Designing an antibody Fv against a Bosea cupin protein

The target was a cupin type-2 domain-containing protein from an unclassified Bosea.

Target sequence: MRVIQPNSELEKWREGVLTSMRISAVVGSHQLCIFEQLCQPGLGAPMHAHTVEEILEVVEGQAEIRIEDEVMSVLPNQSVIVPAGSRHGFTNSGAGTLKVRATLASPVFEASYDDSEEVKRRYSPDAPP

Starting VH and VL sequences, each numbered sequentially: VH: EVQLVESGGGLVQPGGSLRLSCAASGFTFSDYNIHWVRQAPGKGLEWVAVIYLANGNTAYADSVKGRFTISADTSKNTAYLQMNSLRAEDTAVYYCARNSKPLTSRLAYWGQGTLVTVSS VL: DIQMTQSPSSLSASVGDRVTITCRASQDIRNELAWYQQKPGKAPKLLIYSASKLRSGVPSRFSGSGSGTDFTLTISSLQPEDFATYYCQQWFSKPYTFGQGTKVEIK

Modelled complex:
């Protein structure tokens, strides 16, 4: 059994959004990845989709989360299941920092953002930095 | 090269049934959504249905809900539109279309269309 | 359902003209709008996504703008190959409705 130590480094994912990859193929996961994002008020993730299921948990703060046609306010200790292939996004709807934890049913991060023609990939052993 | 080829159109009487096929090639089929869009002669485009190949979820326009069923056979890289209880207003060219990148909100690839005529 | 209303329904223009087509949504759709071009007997061709993003390979004379309920497609200098019917489509909620189309004809 190997204990995975927390990575203290944060990646600037986009303006006002910092990401910490917790578990991925880089540390030996074969089926899942888990990451956390810190989002400033009004910021978050624009609409995008994954080819795999995602669980989004609000750890701290308040999020407005959209999955397809539905929009819900999500509070700490609440989670949503984003079906594979469903367009979704979220914003920090609170006054402080939003912390979300995401689990993907893939050992790497891949996302197709509505505002880009490129697939975003991270934490793949074969992907460039 | 991405290709989508529709087939199965034809003449059918009101109340009849028809199944359209959309044969896909040149991409990883299960990573994308397949949409059906129709265009009545001389009219505009109307979105009909979608299947999310990653999870099997479907959705329909109100005008066809309960009468049309979208499905897919991933082993054949083919999507289908089963059309039941056909009406004269269902007469149209039917296109299948695919999103630009996996699961994105735009239709970048279209087939050539197949004509369905519903007439006595 | 979200209604998409295009204006004008048709227009006549000459090569070199600036052409503006508008699309209005019956509710706020943020930036979730695509524009398509269709020529007679052909399938539609994607031009613009996310209201203002040009699809790769589409000429830069095409541009899109707007957010919320009001959107505009602009062709800065009309070319012979641009005579076609143009459609907007919203991606905010199902059904993903199209506008009724705008026919751009040679004058």
């Amino acid at each position: 059994m190997r204990v995975i130590q927390p990575n203290s480094e944060l990646e600037k994912w986009r303006e006002g959004v910092l990401t910490s990859m917790r578990i991925s193929a880089v540390v030996g996961s074969h089926q899942l990845c888990i990451f956390e994002q810190l989002c400033q008020p009004g910021l978050g993730a624009p609409m995008h989709a994954h080819t795999v299921e995602e669980i989004l948990e609000v750890v701290e703060g308040q999020a407005e989360i959209r999955i397809e046609d539905e929009v819900m306010s999500v509070l700490p200790n609440q989670s949503v299941i984003v079906p594979a292939g469903s367009r979704h996004g979220f914003t920090n709807s609170g006054a402080g920092t939003l912390k979300v934890r995401a689990t993907l049913a893939s050992p790497v991060f891949e996302a197709s953002y509505d505002d880009s023609e490129e697939v975003k990939r991270r934490y793949s052993p074969d992907a460039p930095p | 090269e991405v290709q989508l080829v529709e087939s199965g159109g034809g003449l059918v009487q009101p109340g009849g049934s028809l199944r359209l096929s959309c044969a896909a090639s040149g991409f990883t089929f299960s990573d994308y959504n397949i949409h059906w869009v129709r265009q009545a002669p001389g009219k505009g485009l109307e979105w009909v249905a979608v299947i999310y190949l990653a999870n099997g979820n479907t959705a329909y326009a109100d005008s066809v809900k309960g009468r049309f069923t979208i499905s897919a056979d991933t082993s054949k890289n083919t999507a289908y539109l089963q059309m039941n209880s056909l009406r004269a207003e269902d007469t149209a060219v039917y296109y299948c279309a695919r999103n630009s990148k996996p699961l994105t909100s735009r239709l970048a690839y279209w087939g050539q269309g197949t004509l369905v005529t519903v007439s006595s | 359902d979200i209604q998409m209303t295009q204006s004008p329904s048709s227009l006549s223009a000459s090569v070199g003209d600036r052409v503006t087509i508008t699309c209005r949504a019956s509710q706020d759709i943020r930036n979730e709008l695509a524009w398509y071009q269709q020529k007679p007997g052909k399938a539609p061709k994607l031009l613009i996504y996310s209201a203002s993003k040009l699809r790769s390979g589409v000429p830069s004379r095409f541009s899109g703008s707007g957010s919320g309920t009001d959107f505009t497609l602009t062709i800065s200098s009309l070319q012979p190959e641009d005579f076609a019917t143009y459609y907007c489509q919203q991606w905010f909620s199902k059904p993903y409705t199209f506008g009724q189309g705008t026919k751009v004809e040679i004058k």

All structures and outcomes were computed, and none was measured experimentally.

The first trial made the edit VH R106G, and this form was predicted to perform on a par with the starting design, the initial baseline. The CDR-H3 arginine had hydrogen-bonded to the backbone of target D114 and S116. Glycine kept no steady contact, and neighboring VH S105 lost its hold on target R87 and D114. These losses did not explain the level outcome, and arginine was retained.

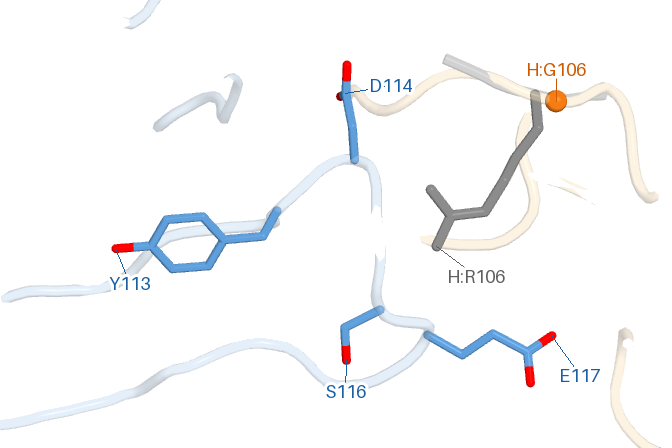
VH R106G near target Y113, D114, S116 and E117, with the old side chain gray, the new one orange and target residues blue. Dashes in these pictures mark polar contacts in a single prediction; the text follows the consensus of the predictions, so the two can differ.

Following VL F92L in trial 2, the Fv was predicted to bind much more weakly. The CDR-L3 phenylalanine had packed against target R66 and hydrogen-bonded to it through its own backbone. Leucine yielded no reliable model of the complex, so the cause was uncertain, but it may have lacked the flat aromatic face that suits an arginine. Phenylalanine stayed.

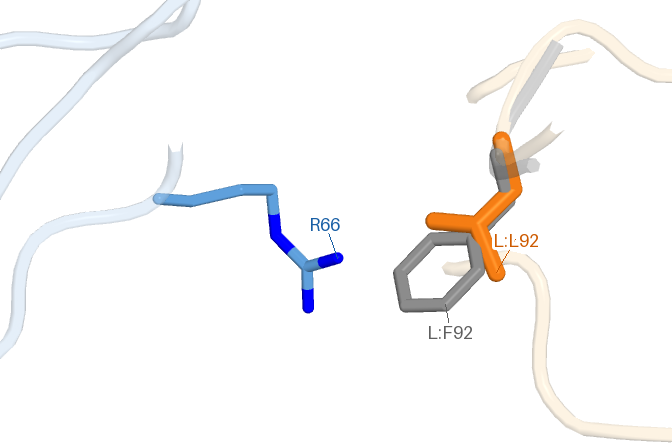
VL F92L beside target R66.

With VL S93K in trial 3, engagement with the target likely intensified. Both serine and lysine packed against target D69, and no new bond appeared. A longer side chain or a positive charge near this acidic loop could have helped. The variant became the baseline.

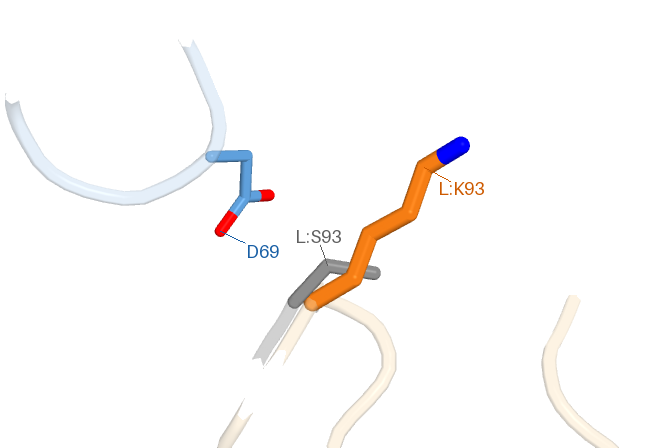
VL S93K beside target D69.

In trial 4, the VL K93Q variant's predicted recognition of the target was intact. Glutamine lay against target D69 as lysine had. Because a neutral residue served about equally well, the earlier gain probably owed more to length than to charge. Lysine was kept.

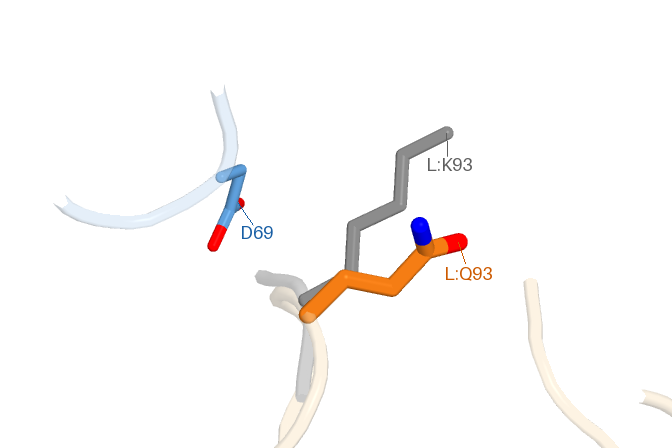
VL K93Q beside target D69.

Once VH S105H was introduced in trial 5, binding was expected to fall far below the baseline. Serine had packed against target R87 and hydrogen-bonded to target D114. Histidine still packed against R87 and now hydrogen-bonded to it, while VH P102 gained contact with target V119, but the D114 bond disappeared. A small hydroxyl probably suited this spot better than a ring, and serine remained.

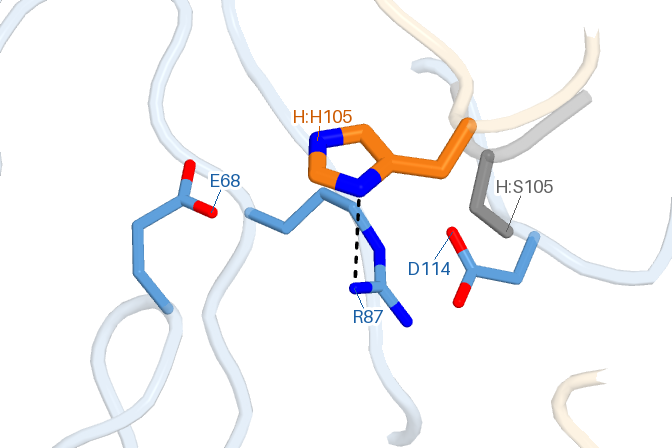
VH S105H with target E68, R87 and D114.

In trial 6, the VH L103A form was predicted to outperform the baseline. Leucine in CDR-H3 had rested on target A49, T51 and G85, whereas alanine reached only G85. The reduced contact did not itself explain the gain, although the shorter side chain may have let the loop settle more comfortably. This variant became the baseline.

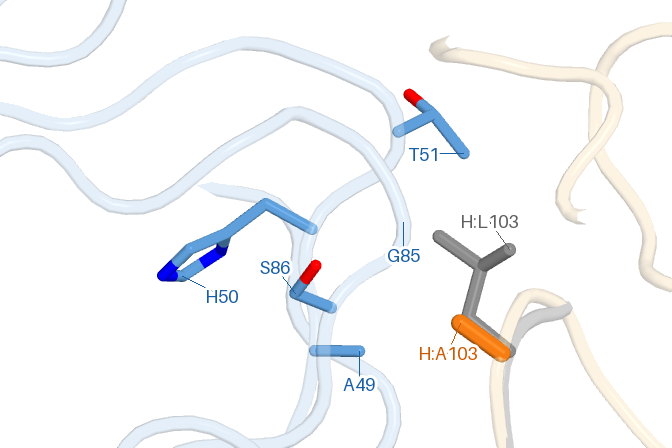
VH L103A with target A49, H50, T51, G85 and S86.

Following VH N55T and VH R106G together in trial 7, predicted binding was much weaker. The CDR-H2 asparagine had packed against target P83 and hydrogen-bonded to the backbone of A84, while the arginine had bonded to the backbone of target D114 and S116. The variant could not be placed reliably on the target. Since R106G alone had been tolerated in the starting design, suspicion fell on the shorter, branched threonine, but N55T was never tested alone. Neither edit was kept.

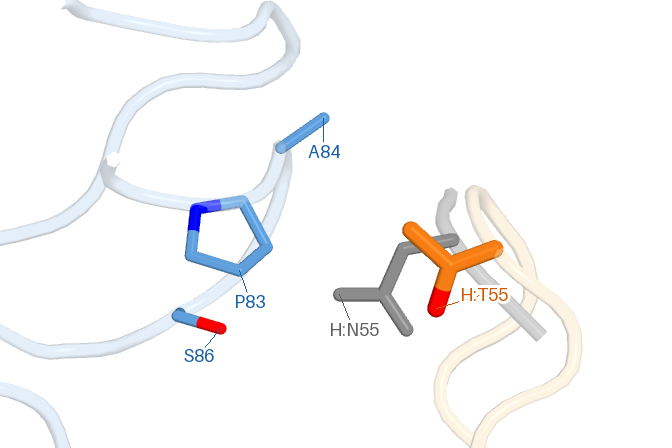
VH N55T near target P83, A84 and S86, with the variant superimposed on the earlier design's pose.

With VH Y52F in trial 8, engagement likely faded sharply. The CDR-H2 tyrosine had packed against target E68 and hydrogen-bonded to it. Phenylalanine, which lacks the hydroxyl, held no lasting contact. VH A54, N55 and K101 also lost their packing on target A84, P83 and E117, respectively, despite new CDR-H3 contacts with target S112 and R87. The bond to E68 therefore seemed to steady the surrounding interface, and the edit was dropped.

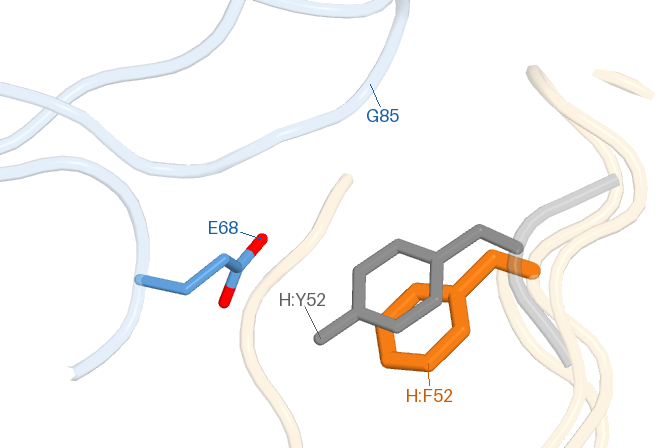
VH Y52F with target E68 and G85.

In trial 9, the variant carrying VH K101Y and VH S105D showed poorer predicted recognition. Lysine had hydrogen-bonded to the backbone of target E117 and packed against E117 and E118, but tyrosine found no stable partner. Aspartate only grazed target R87 and lost serine's bond to target D114, whose like charge may have repelled it. The intervening CDR-H3 residues also traded or lost contacts. The decline could not be assigned to either edit, and both were discarded.

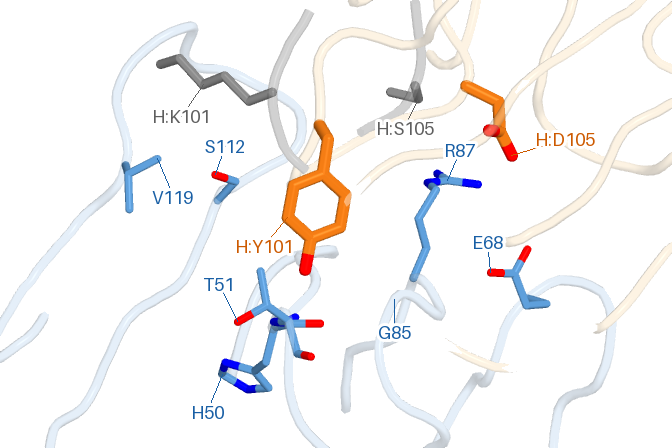
VH K101Y and VH S105D with target H50, T51, E68, G85, R87, S112 and V119.

Once VH Y52F and VH A103Y were combined in trial 10, binding was expected to decrease. Phenylalanine again lost target E68, while the new tyrosine extended alanine's contact with target G85 to A49 and R87. The Fv shifted, gaining contacts at target D114 and D115 but losing others at T51, P83 and A84. The decline was milder than with Y52F alone, so bulk at VH 103 was not necessarily harmful. The baseline was unchanged.

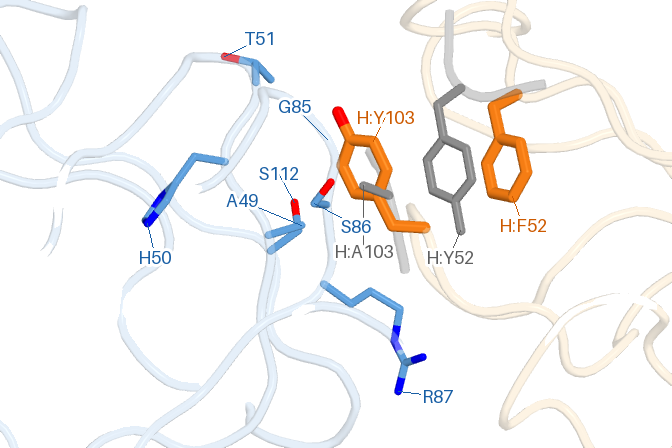
VH A103Y and VH Y52F with target A49, H50, T51, G85, S86, R87 and S112.

In trial 11, the VL Y96F form was predicted to perform about as well as the baseline. This tyrosine had hydrogen-bonded to target E68 in the starting design, but by now only brushed E68 and R87. Phenylalanine made no persistent contact, which suggested that this hydroxyl, unlike that of VH Y52, had become dispensable. Tyrosine nevertheless stayed.

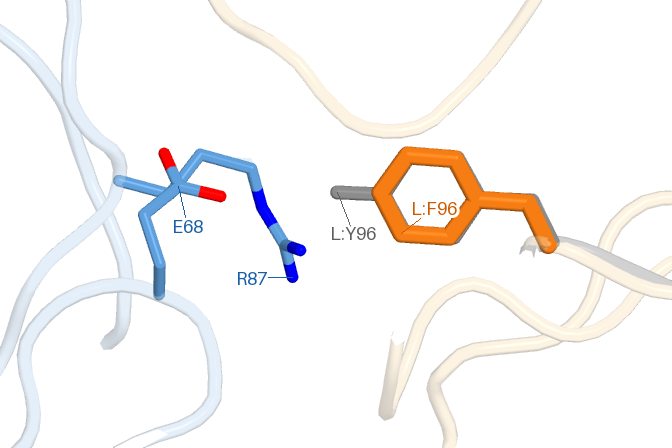
VL Y96F with target E68 and R87.

Following VH Y52H and VL K53R in trial 12, the Fv was predicted to bind more weakly. Histidine gave up tyrosine's bond to target E68 and only skimmed E68 and G85, perhaps because it was too short. In CDR-L2, arginine turned lysine's marginal contact with target D115 into a salt bridge and a hydrogen bond to its backbone. VL K94, however, lost its salt bridge to target D69. The new bonds apparently failed to offset the losses, and the pair was set aside.

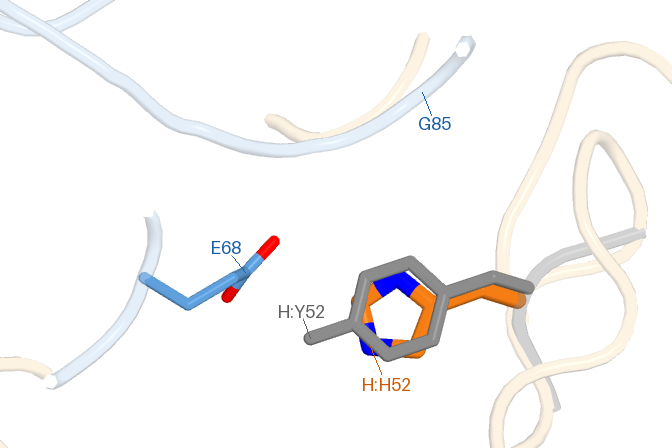
VH Y52H with target E68 and G85.

With VH Y52W and VH K101N in trial 13, engagement likely strengthened. Tryptophan preserved both the packing and the hydrogen bond at target E68, presumably through its ring NH. Asparagine kept lysine's contacts with target E117, added a bond to the backbone of S116, and packed against V119 in place of E118. VL Y49 gained a bond to the target E117 backbone, while VL K94 lost its salt bridge to target E68. Neither edit could be credited alone, and both entered the baseline.

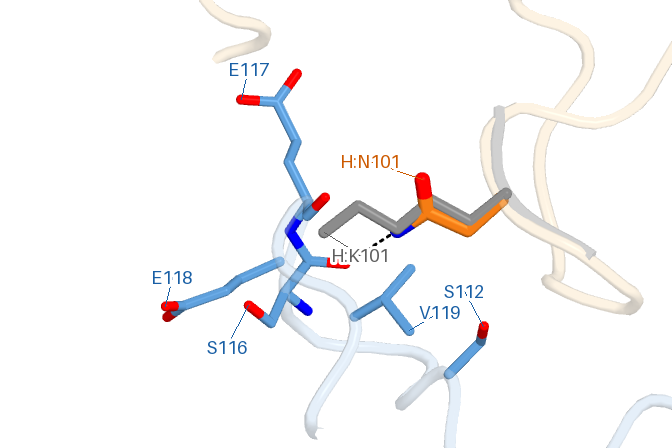
VH K101N with target S112, S116, E117, E118 and V119.

In trial 14, the VL S50F variant's predicted recognition was essentially unchanged. Serine had hydrogen-bonded to the backbone of target D114 and packed against D115, whereas phenylalanine packed against both without the bond. Broader packing may have balanced the lost polar contact. Serine was retained.

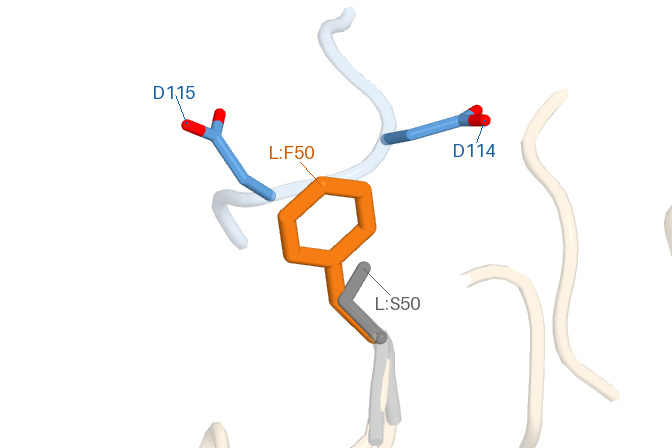
VL S50F with target D114 and D115.

The best design carried VH Y52W, K101N and L103A with VL S93K. Its complex was modelled confidently, and it was predicted to bind far better than the starting Fv.

Final sequences: VH: EVQLVESGGGLVQPGGSLRLSCAASGFTFSDYNIHWVRQAPGKGLEWVAVIWLANGNTAYADSVKGRFTISADTSKNTAYLQMNSLRAEDTAVYYCARNSNPATSRLAYWGQGTLVTVSS VL: DIQMTQSPSSLSASVGDRVTITCRASQDIRNELAWYQQKPGKAPKLLIYSASKLRSGVPSRFSGSGSGTDFTLTISSLQPEDFATYYCQQWFKKPYTFGQGTKVEIK

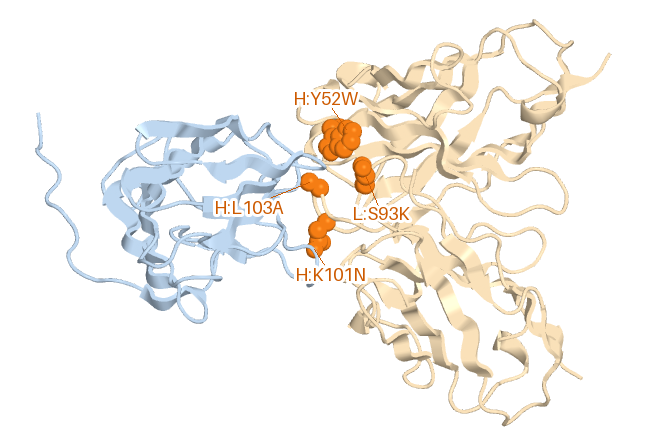
The whole final complex, with the target pale blue, the Fv pale orange and the side chains that differ from the start as orange spheres.

For this target, the predictions favored a large aromatic hydrogen-bond donor at VH 52 facing target E68, phenylalanine at VL 92 against target R66, and serine at VH 105 between target R87 and D114. They also favored a long polar side chain at VL 93 beside target D69, and alanine over leucine at VH 103 on target G85. Asparagine suited the target backbone at VH 55 and VH 101, although those positions changed only in paired edits. The untested salt bridges from VL E32 to target R66 and R87, and from VL K94 to target D69, also supported the modelled interface. VH 106, VL 50 and VL 96 each tolerated the substitution tried. The predictions argued most clearly against phenylalanine at VH 52, leucine at VL 92 and histidine at VH 105, and more tentatively against VH Y52H, N55T, K101Y and S105D.